A tyrosine on a loop, the only one in the site, stands out among the phenylalanines, leucines and lysines that this nanobody faces. It belongs to the target, a bacterial group II intron maturase-specific domain-containing protein.

Target sequence: MSKAALKSMRQKIRTLRVRTRTELSLGEIAKWLNPIINGWLAYYGCYTRSALYGLCRHVNMTLVRWARRKFKPLRQHKIKAMLFLAKIADQYPNLFAHWRAGMIGAFA

Starting nanobody (VHH) sequence: QVQLQESGGGLVQAGGSLRLSCAASGNISSIYYMGWYRQAPGKEREFVAGIWGSSTDYADSVKGRFTISRDNAKNTVYLQMNSLKPEDTAVYYCAARNFITDEDYWGQGTQVTVSS

Backbone model:
Amino acid sequence: MSKAALKSMRQKIRTLRVRTRTELSLGEIAKWLNPIINGWLAYYGCYTRSALYGLCRHVNMTLVRWARRKFKPLRQHKIKAMLFLAKIADQYPNLFAHWRAGMIGAFA
Amino acid sequence: QVQLQESGGGLVQAGGSLRLSCAASGNISSIYYMGWYRQAPGKEREFVAGIWGSSTDYADSVKGRFTISRDNAKNTVYLQMNSLKPEDTAVYYCAARNFITDEDYWGQGTQVTVSS
């Protein structure tokens, strides 16, 4: 996988502006992003696991920023927000496509 | 779906204490927020206390007198109400929120009556 392809995919997530969509539930965010993530897993999953892990970490941190904006108790507490989402990913590993594929630990 | 069952209400003299319980059952693994609300006759339902993960929040009128806590193993939230006043007389409702769907769930309510 080229550096240009990885940059384009990270840019794709940034352009969706997920962080600002606080009117959406976490389930609606998953429904929105899963087709994109599934496309990445299908195309790149067998060839560049380490690069794919970086993309999934970017998605997870985007979810952290979204949660911090949506929920007042998390707003000034990045680590608390990371733990909140990590707990959900542990309990609902099938909610996001990359969590089902084992990319849960990319919150670090 | 989530069911909430309150218990622990009753009649108590002013200055006394009560402990309310709210047990959650059903599809509960996405419930991160639980809270207590109350409604006195002729008044709107008002927030009393909430617990969200390890964070707690209280209405100003109950700070220092009421304590919310949670037993995650039992999926039960408690409201310890101390130094009760006649103004605390109301039906107390348990509420929960599903963070995956943003759905809110409500219990049937339990009456708390504080006599002077």
């Amino acid at each position: 996988m080229s550096k240009a392809a990885l940059k384009s995919m990270r840019q794709k997530i940034r352009t969706l502006r997920v962080r600002t969509r606080t009117e959406l539930s976490l389930g609606e965010i998953a429904k929105w992003l899963n087709p994109i993530i599934n496309g990445w897993l299908a195309y790149y999953g067998c060839y560049t696991r380490s690069a794919l892990y970086g993309l999934c970490r970017h998605v997870n941190m985007t979810l952290v920023r979204w949660a911090r904006r949506k929920f007042k108790p998390l707003r000034q507490h990045k680590i608390k927000a990371m733990l909140f989402l990590a707990k959900i990913a542990d309990q609902y590993p099938n909610l996001f496509a990359h969590w089902r594929a084992g990319m849960i630990g990319a919150f670090a | 779906q989530v069911q909430l069952q309150e218990s622990g209400g009753g009649l108590v003299q002013a200055g006394g204490s009560l402990r309310l319980s709210c047990a959650a059952s059903g599809n509960i693994s996405s419930i991160y927020y639980m809270g207590w609300y109350r409604q006195a006759p002729g008044k709107e339902r008002e927030f009393v206390a909430g617990i969200w993960g390890s964070s707690t929040d209280y209405a100003d009128s109950v700070k220092g007198r009421f304590t919310i806590s949670r037993d995650n193993a039992k999926n039960t939230v408690y409201l310890q109400m101390n130094s009760l006043k006649p103004e605390d007389t109301a039906v107390y409702y348990c509420a929960a929120r599903n963070f995956i769907t943003d759905e809110d769930y409500w219990g049937q309510g339990t009456q708390v009556t504080v006599s002077s």

Numbering runs sequentially along each chain, not by an antibody scheme, and the target's tyrosine is Tyr92. Every structure and outcome here comes from computation, and none from an assay. Each variant is built on and compared with the incumbent, the best design so far, and all changes are to the binder.

## Variant 1

Problem: Does S55Y improve or worsen predicted binding to the target?

Solution: Neither; it looks neutral, and the starting design stays. Ser55 in CDR2 hydrogen-bonds to target Lys80, whereas the tyrosine rests against target Pro73. Trading a polar contact for a nonpolar one seems to come out about even.

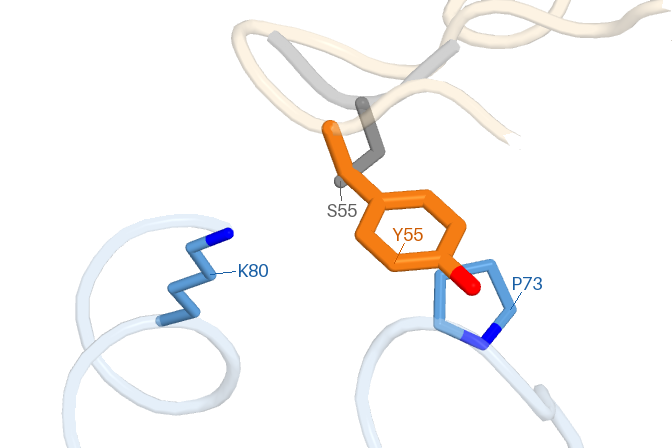
S55Y, with the old side chain gray, the new one orange, and target Pro73 and Lys80 blue. Throughout, dashed lines are the polar contacts of just the one model drawn; the text goes by what most predictions agree on, which may be fewer bonds.

## Variant 2

Problem: Is the variant with S55L and D102R predicted to be better, worse or tied?

Solution: Far worse, and it is dropped. The incumbent's Ser55 bonds to target Lys80, while Asp102 in CDR3 lies against target Ser25 and forms a salt bridge with target Lys70. The variant cannot be placed reliably. Arginine would set a positive charge beside that lysine, a plausible cause, though the changes are not separated.

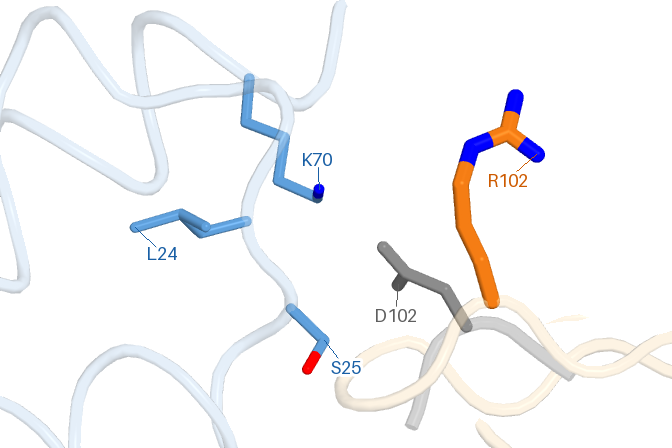
D102R laid onto the incumbent's pose, with target Leu24, Ser25 and Lys70.

## Variant 3

Problem: How would W52P and I100W alter the binder's engagement with the target?

Solution: They greatly weaken predicted engagement, and neither is kept. Trp52 in CDR2 covers the target's hydrophobic patch of Phe71, Pro73, Leu74 and Phe84. Ile100 in CDR3 makes backbone hydrogen bonds to target Ser25, Leu26 and Gly27 and touches target Tyr92 and Leu95. No trustworthy arrangement emerges for the variant. Proline may cover too little, tryptophan may be too bulky, or both.

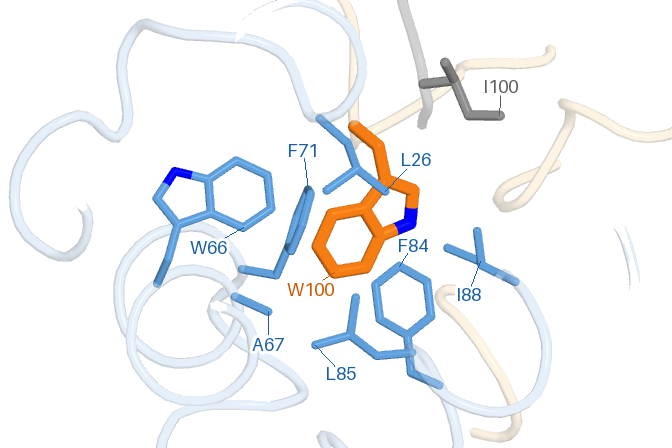
I100W laid onto the incumbent's pose, among target residues including Leu26, Trp66, Phe71 and Phe84.

## Variant 4

Problem: Do S30G and D102T help or harm predicted binding?

Solution: They harm it severely, so the incumbent stands. Ser30 in CDR1 sits against target Tyr92 and makes a backbone hydrogen bond to it, but the variant's contacts are too uncertain to read. Threonine cannot supply Asp102's charge to target Lys70, and glycine may also loosen CDR1.

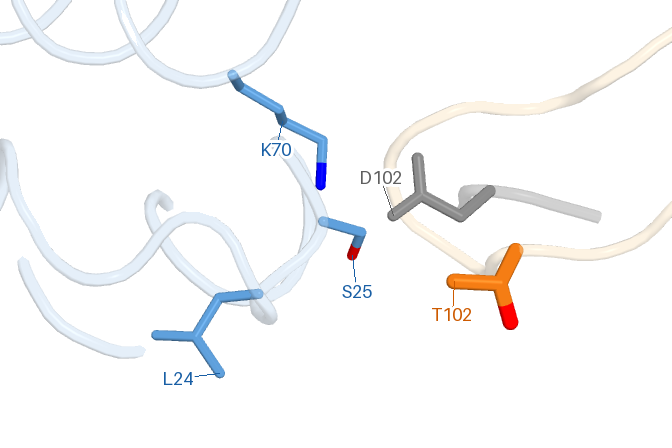
D102T superimposed on the incumbent's pose, beside target Leu24, Ser25 and Lys70.

## Variant 5

Problem: Which tag fits S29N with S55Q: better, worse or tie?

Solution: A predicted tie, which leaves the incumbent in place. Ser29 in CDR1 hydrogen-bonds to target Tyr92, while Asn29 only grazes target Gln91 and Tyr92. Gln55 exchanges the bond to target Lys80 for contact with target Pro73. Neither serine's hydrogen bond appears essential.

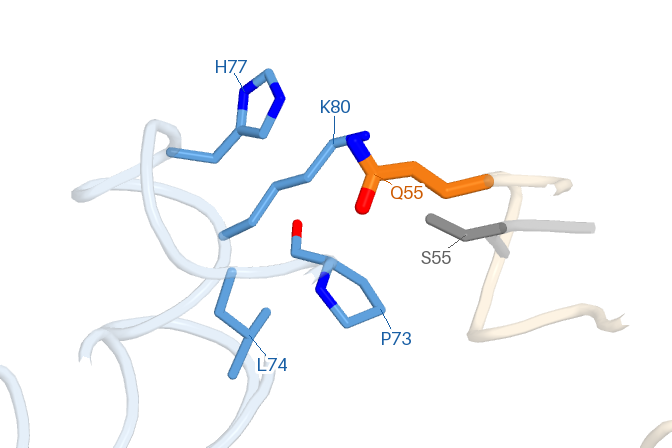
S55Q with target Pro73, Leu74, His77 and Lys80.

## Variant 6

Problem: What do W52L and T101I do to engagement?

Solution: They weaken it in the prediction and are discarded. Leu52 meets the same hydrophobic patch as Trp52, and CDR3 position 101 only brushes target Ser25 before and after.

The differences lie elsewhere. Hydrogen bonds form from Ser30 to target Tyr92 and from Tyr32 to target Gln91, and Asp57 gains a salt bridge with target Lys72. Lost are Ser30's packing against target Tyr92, Ser55's bond to target Lys80 and Ile100's backbone bond to target Leu26. The losses may outweigh the gains, but neither change can be blamed alone.

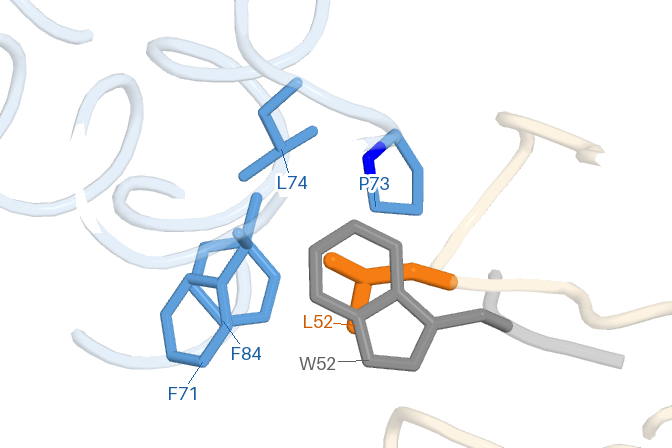
W52L with target Phe71, Pro73, Leu74 and Phe84.

## Variant 7

Problem: Do S29N and D102F improve or worsen predicted binding?

Solution: They worsen it greatly, leaving no dependable pose, and are not kept. The incumbent's Ser29 bonds to target Tyr92, and its Asp102 pairs with target Lys70. Since S29N is tolerated in variant 5, suspicion falls on replacing the carboxylate with an uncharged ring.

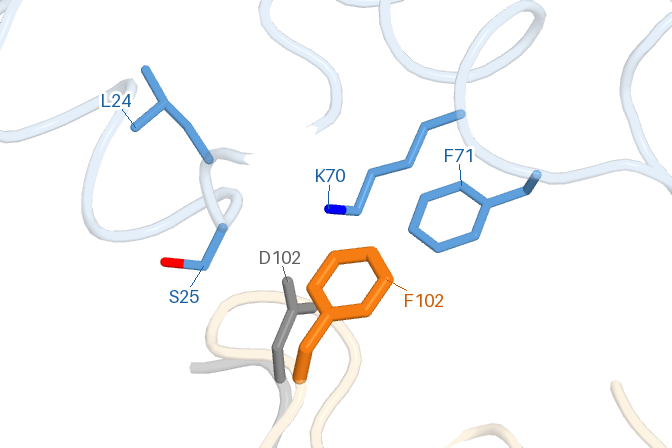
D102F laid onto the incumbent's pose, with target Leu24, Ser25, Lys70 and Phe71.

## Variant 8

Problem: Is the F99I variant better, worse or tied?

Solution: Better, as modelled, and F99I is carried forward. In CDR3, both Phe99 and Ile99 press against target Phe71 and Phe84, so the contacts do not explain the gain. A compact, branched side chain may simply fit those rings more comfortably.

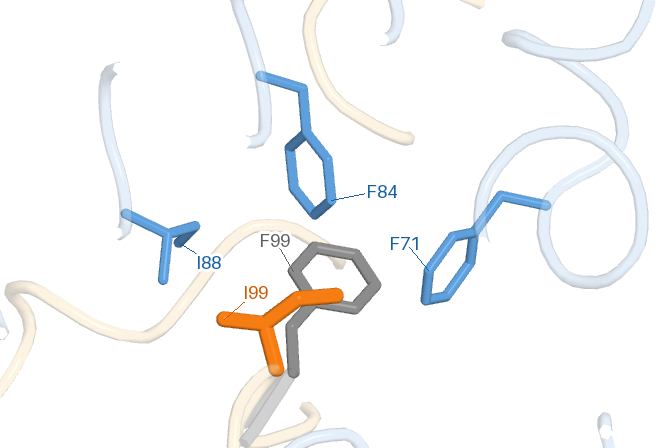
F99I with target Phe71, Phe84 and Ile88.

## Variant 9

Problem: How would S29N and Y32I affect engagement?

Solution: They weaken predicted engagement, so the F99I design stays. Ser29's hydrogen bond to target Tyr92 becomes a backbone bond with Asn29. In the same loop, Tyr32 leans on target Phe84, while Ile32 reaches target Ile88 as well. The extra contact does not account for a decline; the earlier tolerance of S29N hints that isoleucine suits this loop less well.

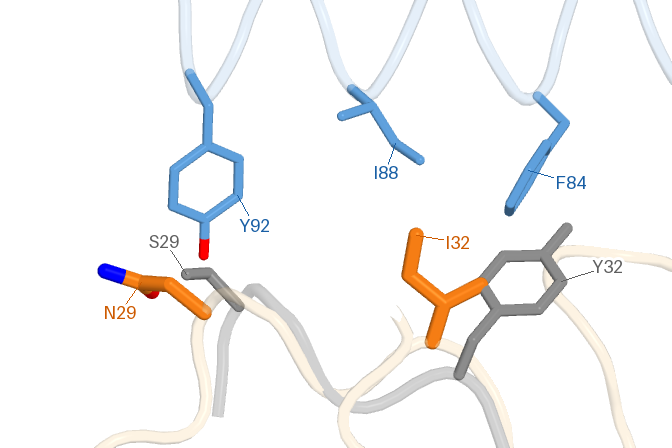
Y32I and S29N with target Phe84, Ile88 and Tyr92.

## Variant 10

Problem: Does I31T raise or lower predicted binding?

Solution: It lowers it and is dropped. Ile31 in CDR1 has no consistent contact, whereas Thr31 lies against target Tyr92. Neighbouring Ser30 gives up its backbone bond and packing with that tyrosine for a hydrogen bond to target Gln91, and Tyr32 leaves target Phe84. A small polar side chain against the ring may be too little compensation.

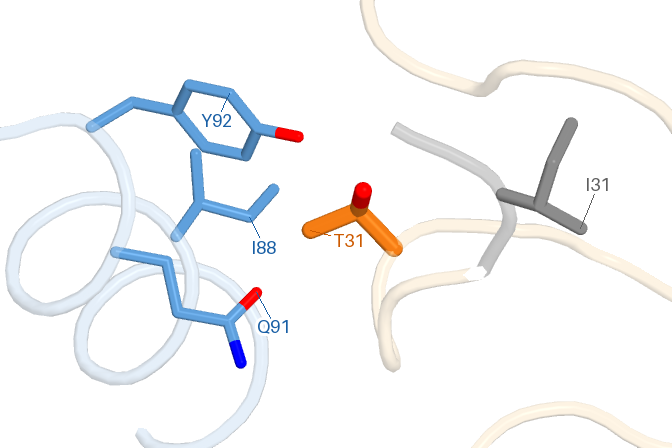
I31T with target Ile88, Gln91 and Tyr92, the old binder laid onto the new pose.

## Variant 11

Problem: Better, worse or tie: where does Y32F with D102N fall?

Solution: Far worse in the prediction, and the incumbent holds. Tyr32's contact with target Phe84 and Asp102's salt bridge give way to a complex too uncertain to interpret. Phenylalanine keeps the ring, while asparagine removes the charge facing target Lys70, making D102N the likelier cause.

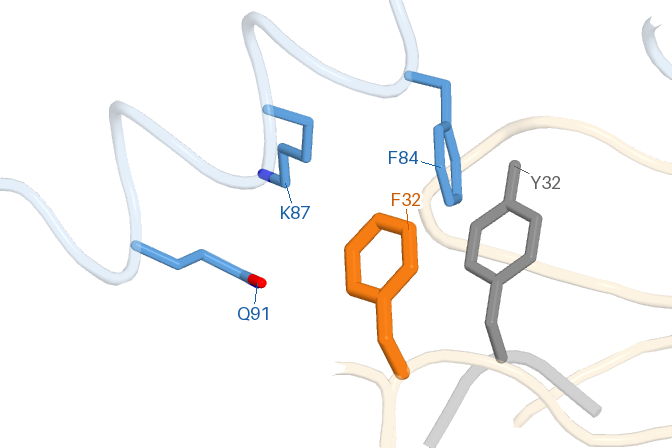
Y32F with target Phe84, Lys87 and Gln91.

## Variant 12

Problem: How would W52Q alter the binder's hold on the target?

Solution: It sharply weakens the predicted hold and is rejected. Of the patch that Trp52 covers, Gln52 touches only target Pro73. Tyr32 picks up target Phe71 and Ile99 picks up target Ile88, but hydrogen bonds from Ser29 to target Tyr92 and from Ser55 to target Lys80 disappear. A polar amide is probably a poor cover for so greasy a surface.

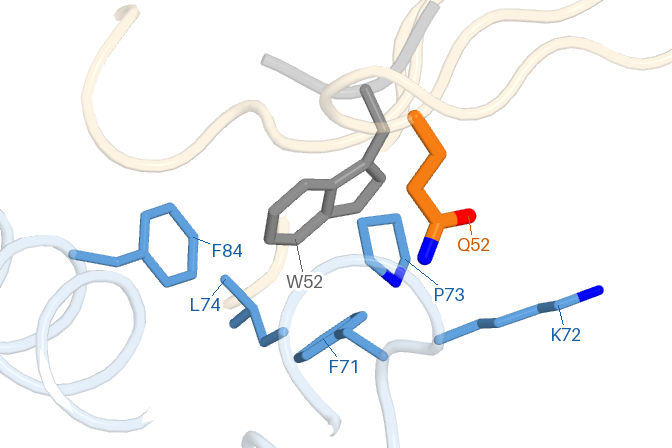
W52Q with target Phe71, Lys72, Pro73, Leu74 and Phe84.

## Variant 13

Problem: Do S54D and I100L improve or worsen predicted binding?

Solution: They improve it, and both join F99I in the incumbent. CDR2 position 54 makes no lasting contact as serine or aspartate. Leu100 keeps the backbone bonds to target Ser25 and Gly27 and still touches target Tyr92, but loses the bond to target Leu26 and the contact with target Leu95. Ser30 also stops packing against target Tyr92. These contacts do not explain the gain, and the credit cannot be divided.

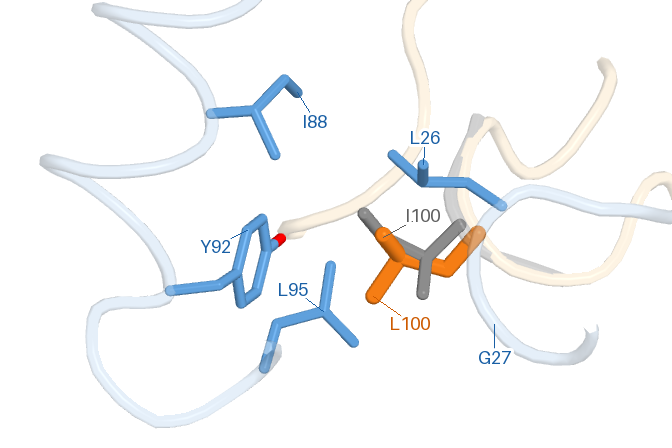
I100L with target Leu26, Gly27, Ile88, Tyr92 and Leu95.

## Variant 14

Problem: Which tag does D102N alone earn: better, worse or tie?

Solution: Worse, by a wide predicted margin, so Asp102 stays. Aspartate rests on target Ser25 and pairs with target Lys70; with asparagine, the binder finds no convincing position. The two side chains are nearly the same size and shape, so this isolated change points to the negative charge as what matters.

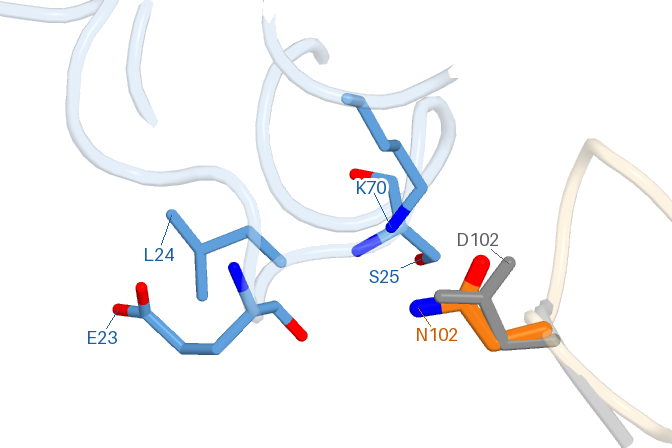
D102N with target Glu23, Leu24, Ser25 and Lys70.

## Variant 15

Problem: What would S29G together with D102N do to engagement?

Solution: The pair greatly weakens predicted engagement and is set aside. The incumbent's Ser29 bonds to target Tyr92 through both backbone and side chain, while the variant has no reliable placement. Losing the salt bridge to target Lys70 is probably explanation enough, and glycine offers no rescue.

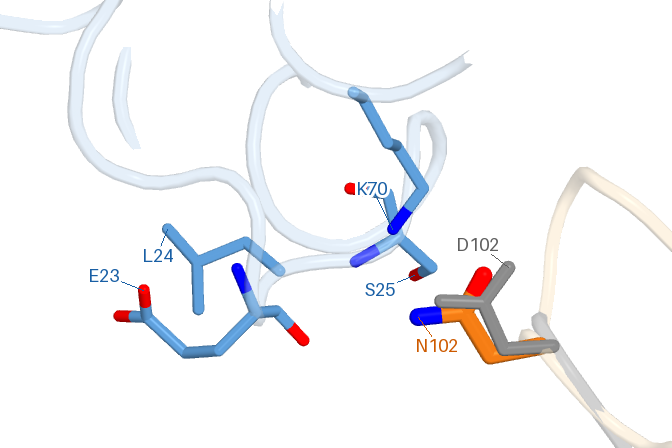
D102N in this variant, beside target Glu23, Leu24, Ser25 and Lys70.

## Variant 16

Problem: Do I31P and W52L help or harm predicted binding?

Solution: They help, and both are kept. Pro31 settles against target Tyr92, where Ile31 has no steady contact, and Leu52 covers the same patch as Trp52. Ser30 gains a hydrogen bond to target Gln91, and Tyr33 now meets target Phe71 and Pro73. Ser29's bond to target Tyr92, Tyr32's contact with target Phe84 and Ser55's bond to target Lys80 are lost.

CDR1 contacts shift partly as they do with I31T, but proline's rigid, nonpolar ring may suit the tyrosine better. W52L also appears in the poorer variant 6, with a different partner and background, so its own contribution is unresolved.

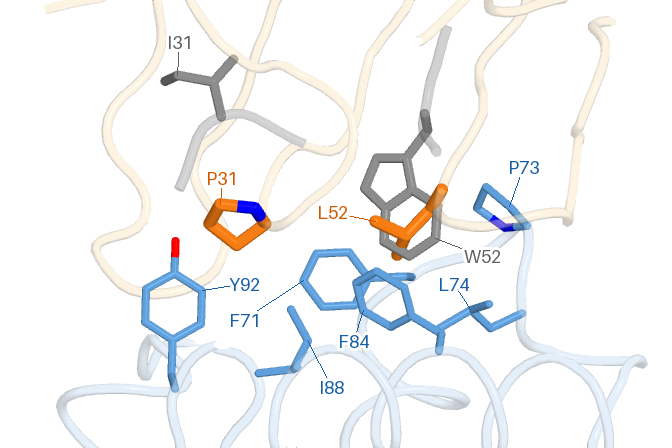
W52L and I31P with target Phe71, Pro73, Leu74, Phe84, Ile88 and Tyr92.

## What this target wants

The best design carries I31P, W52L, S54D, F99I and I100L. It is predicted to be far better than the start, with a confidently modelled interface.

Final sequence: QVQLQESGGGLVQAGGSLRLSCAASGNISSPYYMGWYRQAPGKEREFVAGILGDSTDYADSVKGRFTISRDNAKNTVYLQMNSLKPEDTAVYYCAARNILTDEDYWGQGTQVTVSS

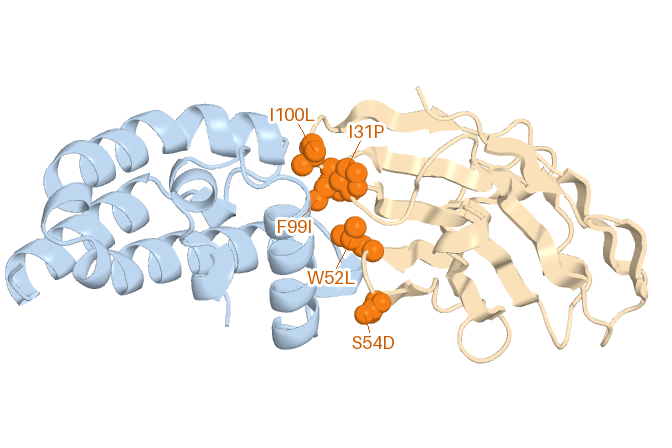
The final complex, with the target pale blue, the binder pale orange and side chains that differ from the start as orange spheres.

Most clearly, the predictions favor aspartate at binder position 102, facing target Lys70. Every variant that replaces it fares far worse, even with asparagine as the only change.

They also favor hydrophobic cover for target Phe71, Pro73, Leu74 and Phe84: leucine or tryptophan at binder position 52, and isoleucine over phenylalanine at 99. Position 100 accepts leucine or isoleucine, touching target Tyr92 while the CDR3 backbone bonds to the target's Ser25 to Gly27 stretch. In CDR1, the favored design sets Pro31 against target Tyr92 and bonds Ser30 to target Gln91. Pro31, Leu52, Asp54 and Leu100 are supported only as members of pairs, and binder positions 29 and 55 appear more tolerant.

The predictions argue against removing the charge at 102, and against polar glutamine at 52 or threonine at 31. Less certainly, because they come with other changes, they disfavor proline at 52, tryptophan at 100 and isoleucine at 32.